Side-Chain Changes in a Minibinder Against Peptide-Methionine (R)-S-Oxide Reductase

The binder covers a surface made mostly of loops on peptide-methionine (R)-S-oxide reductase from Bacteroidota. Acidic side chains lie along one side of this surface, next to a patch of phenylalanine and proline and a short run of serine and threonine. The binder, a helical protein of 72 residues, meets it with helices 2 and 3. All structures and binding effects described here come from computer models, and none is an experimental measurement.

Target sequence: MKFIAMLLALSSLQMCSQVKQPTNSQKMENSTAKNNPYYSRTDRTKLNVPNTEWKKILSPEVYAIAREADTERPFTGKYNEFDELGEYYCTVCGNHLFRSDSKFSSTCGWPSFFEADKEGVAYHRDSSHGMERIEVVCKRCDSHLGHVFNDGPPPTGMRYCMNSVSLDFVGDSEK

Starting binder: MDLAELRRLGETDPGYRRLLVYAQNIAHQDYFLSPDGPAKDPADRRAYRKFRARYQRKYERQRAKIRRREAA

Folding the sequences together gives this model.
Amino acid sequence: MKFIAMLLALSSLQMCSQVKQPTNSQKMENSTAKNNPYYSRTDRTKLNVPNTEWKKILSPEVYAIAREADTERPFTGKYNEFDELGEYYCTVCGNHLFRSDSKFSSTCGWPSFFEADKEGVAYHRDSSHGMERIEVVCKRCDSHLGHVFNDGPPPTGMRYCMNSVSLDFVGDSEK
Amino acid sequence: MDLAELRRLGETDPGYRRLLVYAQNIAHQDYFLSPDGPAKDPADRRAYRKFRARYQRKYERQRAKIRRREAA
């Protein structure tokens, strides 16, 4: 059973924003961060924002994947063959999810990581489509990220197979 | 040098951190291709060999950059 995804380039400017419902506005860096008052790379406070609000803020592609648990087509995501140093954040809310150091190349067609930020993700059993899988969601906003499997490499043996659309990469170019 | 040393040096040096990422991927590809590894399908095995070769080239180029920097 093979799952493979994709990669991409990244935005730049960070703004702190408050995260309660549904206040203020803050500008963020990538295309999904425009007019998203909940996006923050520094505030990890749990969000309880209904999907009706997310639908107004998120692009149709991001909403379908992150909020409706759709899956991007394999080999099309921008982070699939991407190996730049940096950090991966939730596209929806800015919560930290993965470090580039845990990213590895696999044949599954989606970006693969062998370790997640323990404070960044949560897990649900997924029996959909006749398969038993473990869904991975953003711990802050509950957005769908992808699935995790136990066929990964050492040291963890895990393979977090993530949708590129759910990830927002910030490079280490700022040393 | 081994992964632990690369990890240590990479904490403060982006050049060594890149070496760490490349070396880790080479090691992961070797694991996948090993007798105990998950890559059994010939197409997958070809893909992992290609990934490994790409990372090996990246590793050698980055290592050469570091050696030139340190020799200067």

Each variant carries one mutation in the binder and is compared with the baseline, the best design up to that point.

1. Y55H shortens a helix 3 tyrosine that hydrogen bonds to target S105. The variant ranks about level with the baseline and is set aside. Histidine only grazes S105, which suggests that the tyrosine's hydrogen bond contributes little.

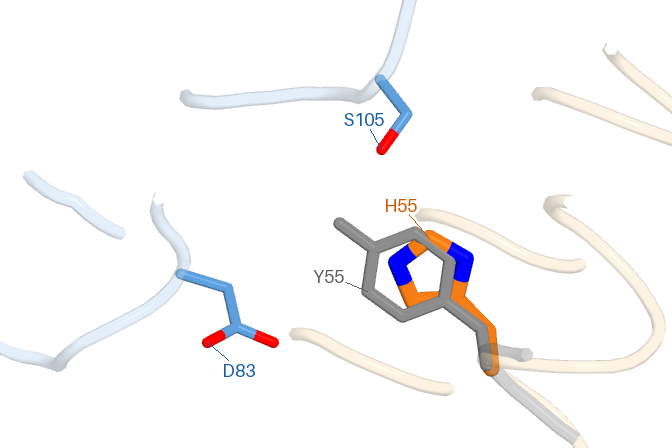
Y55H near target D83 and S105, with the old side chain in gray, the new one in orange and target residues in blue. Each close-up shows one of several predicted models, with close polar atoms joined by dashes; the text goes by what most predictions agree on, which may be fewer bonds.

2. N25Q lengthens a helix 2 asparagine that hydrogen bonds to the backbone of target K103 and S105 and rests against F104. Predicted affinity holds steady, and N25 stays. Glutamine makes the same contacts while a few others shift nearby. The site appears to accept the extra methylene when the amide is preserved.

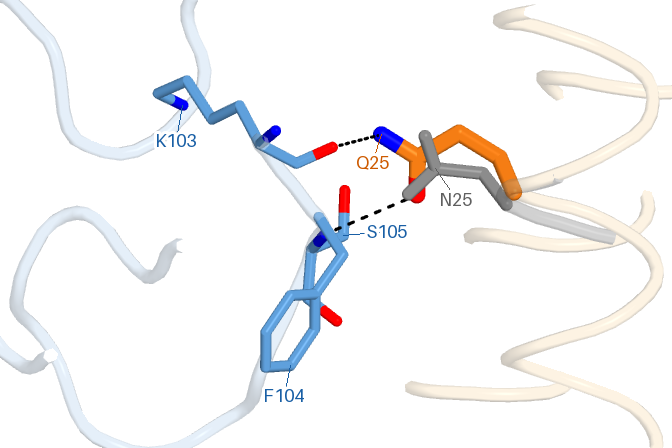
N25Q with target K103, F104 and S105.

3. H28M replaces a helix 2 histidine that packs against target F104, F114 and P153 and hydrogen bonds to the backbone of P154. The variant scores about the same, so the baseline stands. Methionine gives up the hydrogen bond but keeps the packing, so covering this nonpolar patch probably matters more than the polar contact.

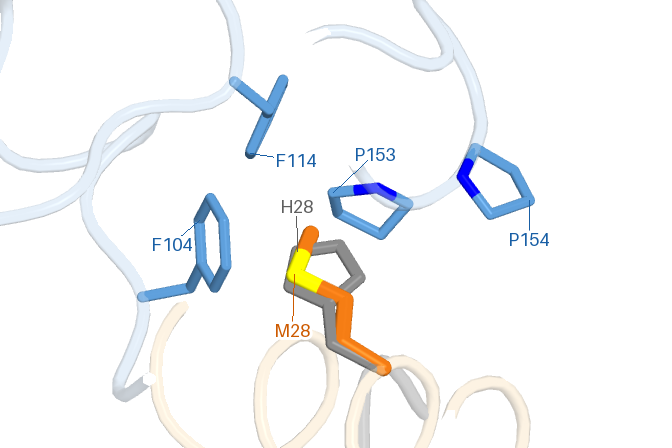
H28M among target F104, F114, P153 and P154.

4. V21K puts a long, positive side chain in helix 2, where valine only brushes target L85 and D101. By the model, the variant is about as likely to bind as the baseline, and it is not kept. Lysine lies along target D83 and L85 and hydrogen bonds to the backbone of S100 and K103. The cost of taking its charged tip out of water may cancel these gains.

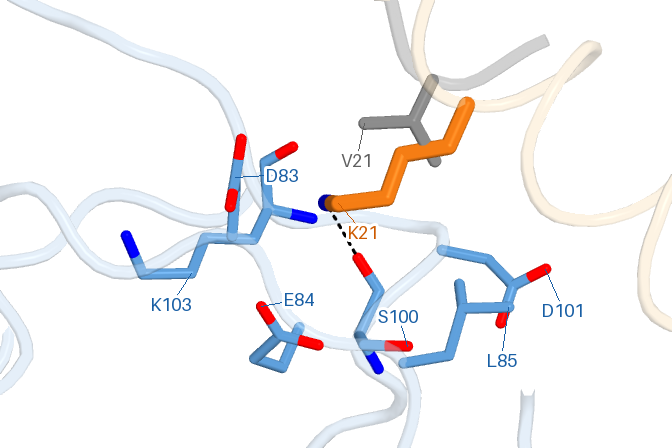
V21K with target D83, E84, L85, S100, D101 and K103.

5. R54K exchanges one positive residue for another in helix 3, where arginine makes glancing contact with target E81. The ranking hardly moves, and R54 remains. Lysine is just as loosely engaged, now near target S105, as suits a position at the edge of the interface.

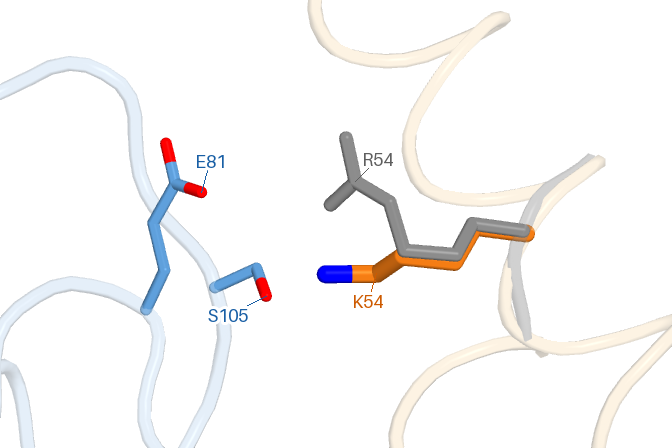
R54K near target E81 and S105.

6. F32A removes a helix 2 aromatic ring that sits against target F104 and P153. Predicted affinity falls, and the mutation is dropped. Alanine makes no lasting contact with the target. The likely cost is the loss of hydrophobic packing, since a methyl group cannot cover the rings that phenylalanine reaches.

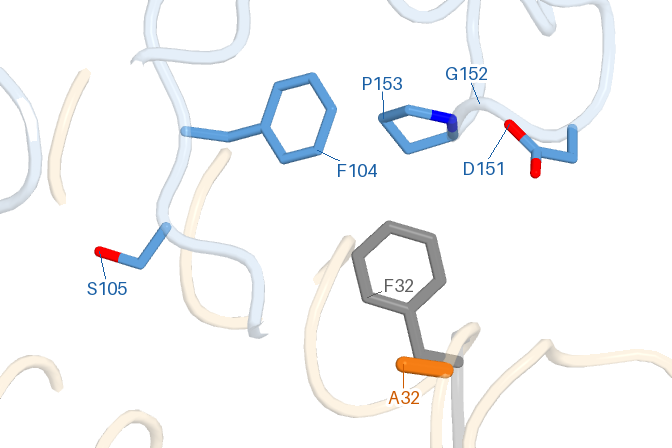
F32A beside target F104, S105, D151, G152 and P153.

7. Y48S trims a helix 3 tyrosine that lies over target S106 and T107 and hydrogen bonds to both the backbone and side chain of T107. The variant scores on a par with the baseline, which is retained. Serine keeps none of these contacts. Their number is evidently a poor guide to their worth, perhaps because water serves these polar groups equally well.

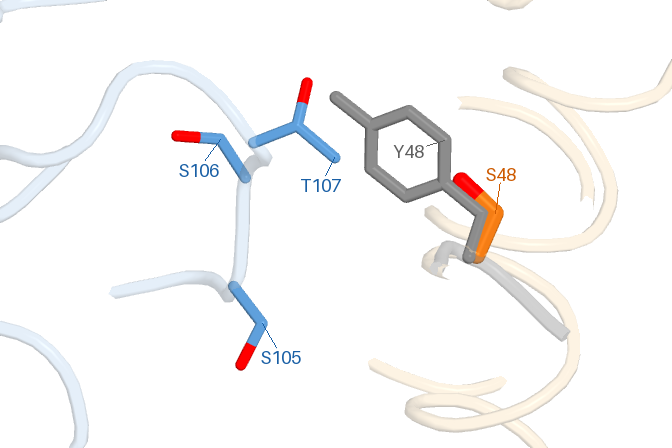
Y48S beside target S105, S106 and T107.

8. F51R substitutes a charged side chain for a helix 3 phenylalanine that packs against target S105 and S106. The variant ranks far lower and is discarded. Arginine forms a salt bridge with target E81, hydrogen bonds to S105 and the S106 backbone, and packs against S105 and T107. However, binder N25 loses its packing on target F104, and binder D44 lets go of T107. The new polar contacts probably fail to repay the loss of the ring and the disturbance around it.

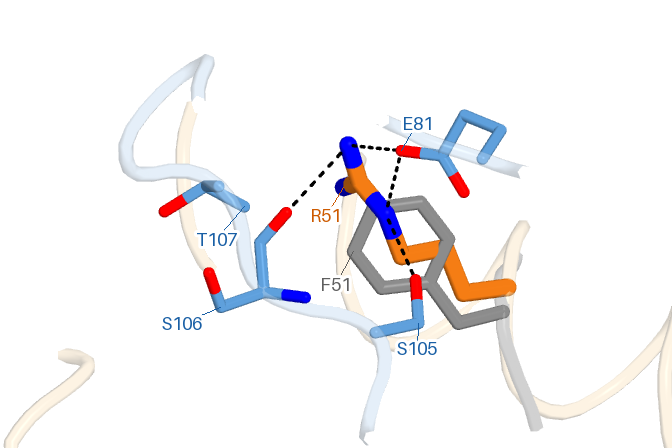
F51R with target E81, S105, S106 and T107.

9. R67A removes an arginine near the end of helix 3 that has no stable contact with the target. Predicted affinity is essentially unchanged, and the baseline is kept. Alanine makes no contact either, consistent with a position outside the interface.

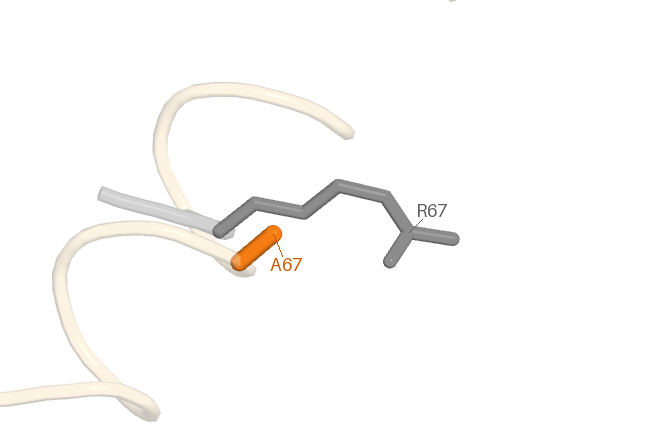
R67A, with no target residue close enough to be drawn.

10. V21E introduces a negative charge at the valine that lightly touches target L85 and D101. By the model, this variant is far less likely to bind, and it is rejected. It cannot be placed on the target with confidence, so its contacts are unknown. Repulsion from target D83 and D101 is a plausible cause, given that positive lysine is tolerated here.

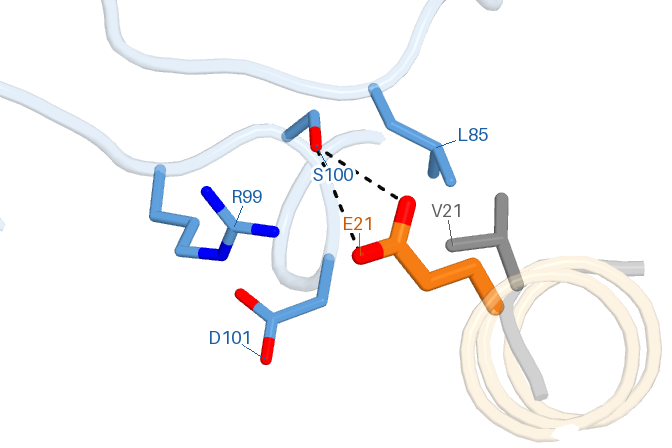
V21E with target L85, R99, S100 and D101.

11. Q29M replaces a helix 2 glutamine that hydrogen bonds to the backbone of target S105. The variant scores above the baseline and takes its place. Methionine packs against S105 in place of the hydrogen bond. A flexible, nonpolar chain may cover this spot at less cost than an amide, which must shed its water to do so.

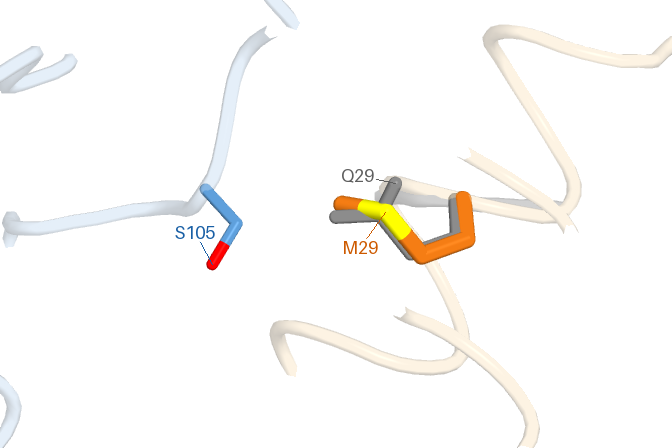
Q29M beside target S105.

12. V21F, made on the baseline that now carries M29, puts an aromatic ring where valine scarcely reaches target L85 and D101. Predicted affinity rises, and this variant becomes the baseline. Phenylalanine packs against target D83, L85 and K103, although binder R17 loses its salt bridge to target E87. The ring seems to fill space that valine leaves open, without bringing in a charge as lysine and glutamate do.

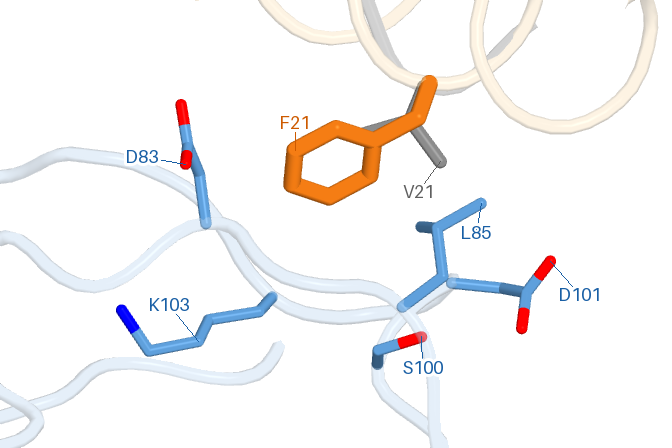
V21F among target D83, L85, S100, D101 and K103.

13. Q24W places a bulky ring system in helix 2, where glutamine hydrogen bonds to the backbone of target D101. The variant ranks lower than the baseline and is not carried forward. Tryptophan loses that bond and lies against target P155. Binder R17 regains its salt bridge to target E87, while binder R18 loses one that it makes to E174 in the current baseline. The large ring may fit poorly here, though the contacts do not establish this.

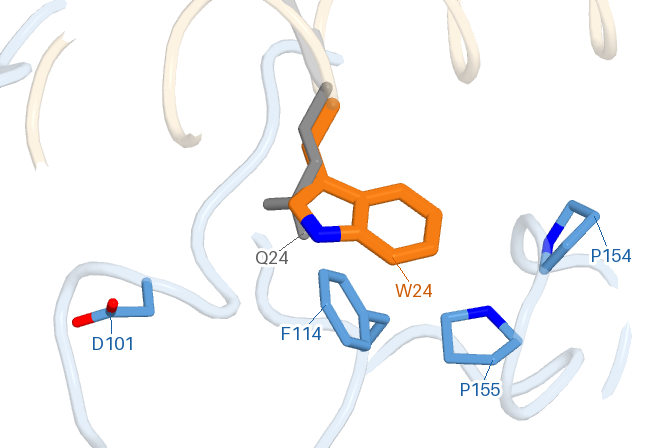
Q24W with target D101, F114, P154 and P155.

14. P14K changes a helix 2 proline that makes only a faint contact with target E174. The variant scores close to the baseline, and P14 stays. Lysine rests against E174 without forming a salt bridge, and such a peripheral contact probably adds little.

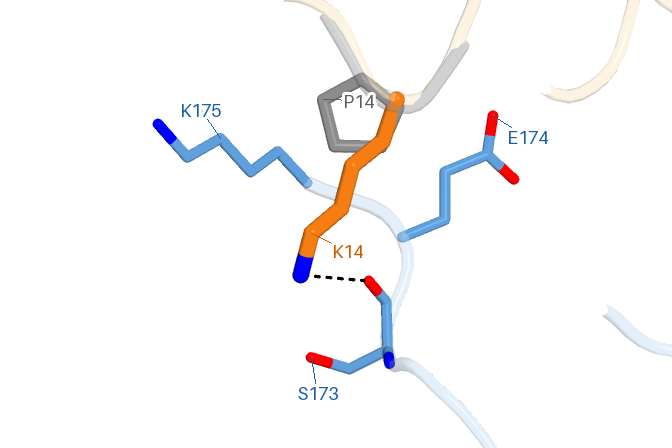
P14K near target S173, E174 and K175.

15. Q24N shortens the glutamine that hydrogen bonds to the backbone of target D101. The ranking is about the same, so Q24 is retained. Asparagine makes no persistent target contact, and binder H28 loses its hydrogen bond to the backbone of target P154. Both bonds appear dispensable, which points to bulk as the likelier problem with tryptophan at position 24.

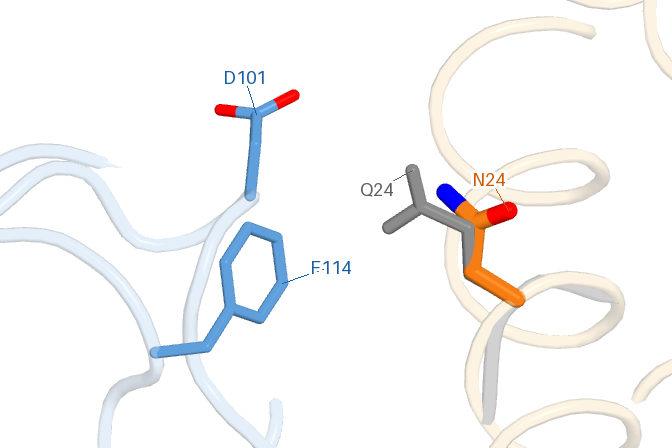
Q24N near target D101 and F114.

16. D44E extends a helix 3 aspartate that packs against and hydrogen bonds to target T107. Predicted affinity stays about where it is, and the mutation is not adopted. Glutamate preserves both contacts, so either length of acid seems to serve. Farther off, binder R17 gains a salt bridge to target E87 and R18 loses one to E174. The same exchange accompanies Q24W, so it is unlikely to explain that result alone.

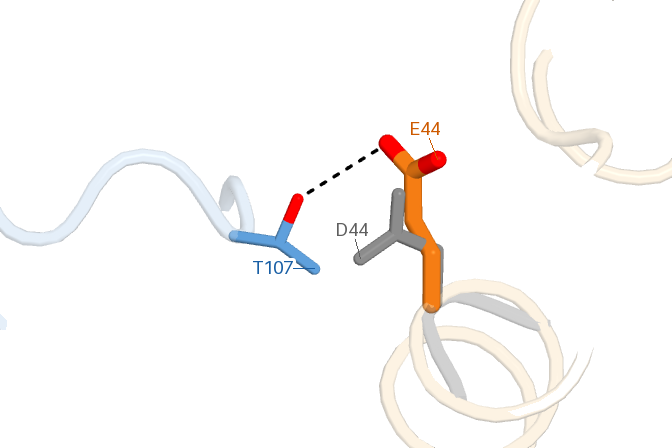
D44E beside target T107.

17. N25H puts an imidazole ring in place of the amide that hydrogen bonds to the backbone of target K103 and S105 and contacts F104. The variant scores far below the baseline and is dropped. Histidine only skims target D83, K103, F104 and S105. Binder R17 and R18 lose salt bridges to target D172 and E174, respectively, and binder F21 no longer packs against K103. Unlike flexible glutamine, the rigid ring apparently cannot match the backbone's geometry, and the misfit spreads along the helix.

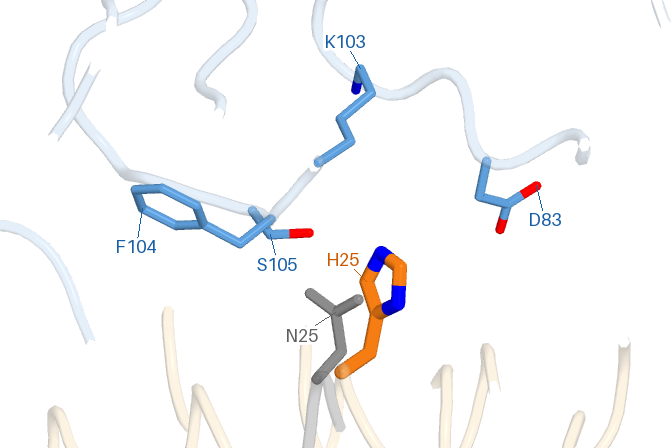
N25H with target D83, K103, F104 and S105.

The best design carries Q29M and V21F. It ranks far higher than the starting binder, and its interface is predicted with confidence.

Final binder: MDLAELRRLGETDPGYRRLLFYAQNIAHMDYFLSPDGPAKDPADRRAYRKFRARYQRKYERQRAKIRRREAA

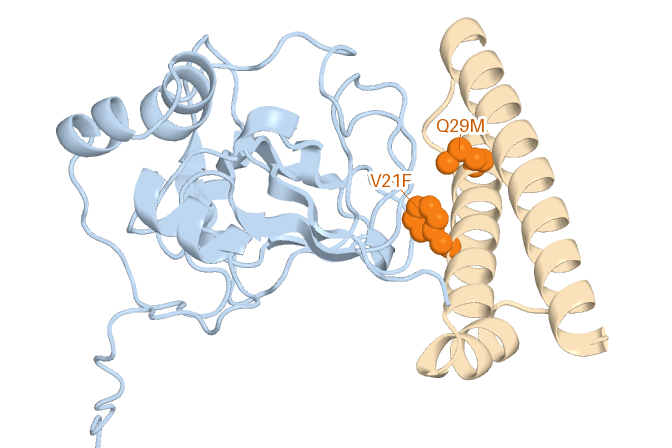
The final complex, with the target in pale blue, the binder in pale orange and the side chains that differ from the start as orange spheres.

Against this target, the predictions favor a polar anchor surrounded by nonpolar packing. The anchor is an amide at binder position 25, either asparagine or glutamine, bonded to the backbone of target K103 and S105. Around it they favor phenylalanine at binder position 21 against target D83, L85 and K103, methionine at 29 against S105, phenylalanine at 32 against F104 and P153, and phenylalanine at 51 against S105 and S106. Histidine and methionine both serve at position 28, over the target's phenylalanine and proline patch.

Binder positions 14, 44, 48, 54, 55 and 67 tolerate the mutations tried, and position 24 accepts either amide. Binder R17, R18 and K58 pair with the target's acidic side, and Y31 packs against its prolines, but none is tested directly. The changes to avoid, by the model, are above all glutamate at 21, histidine at 25 and arginine at 51, followed by alanine at 32 and tryptophan at 24.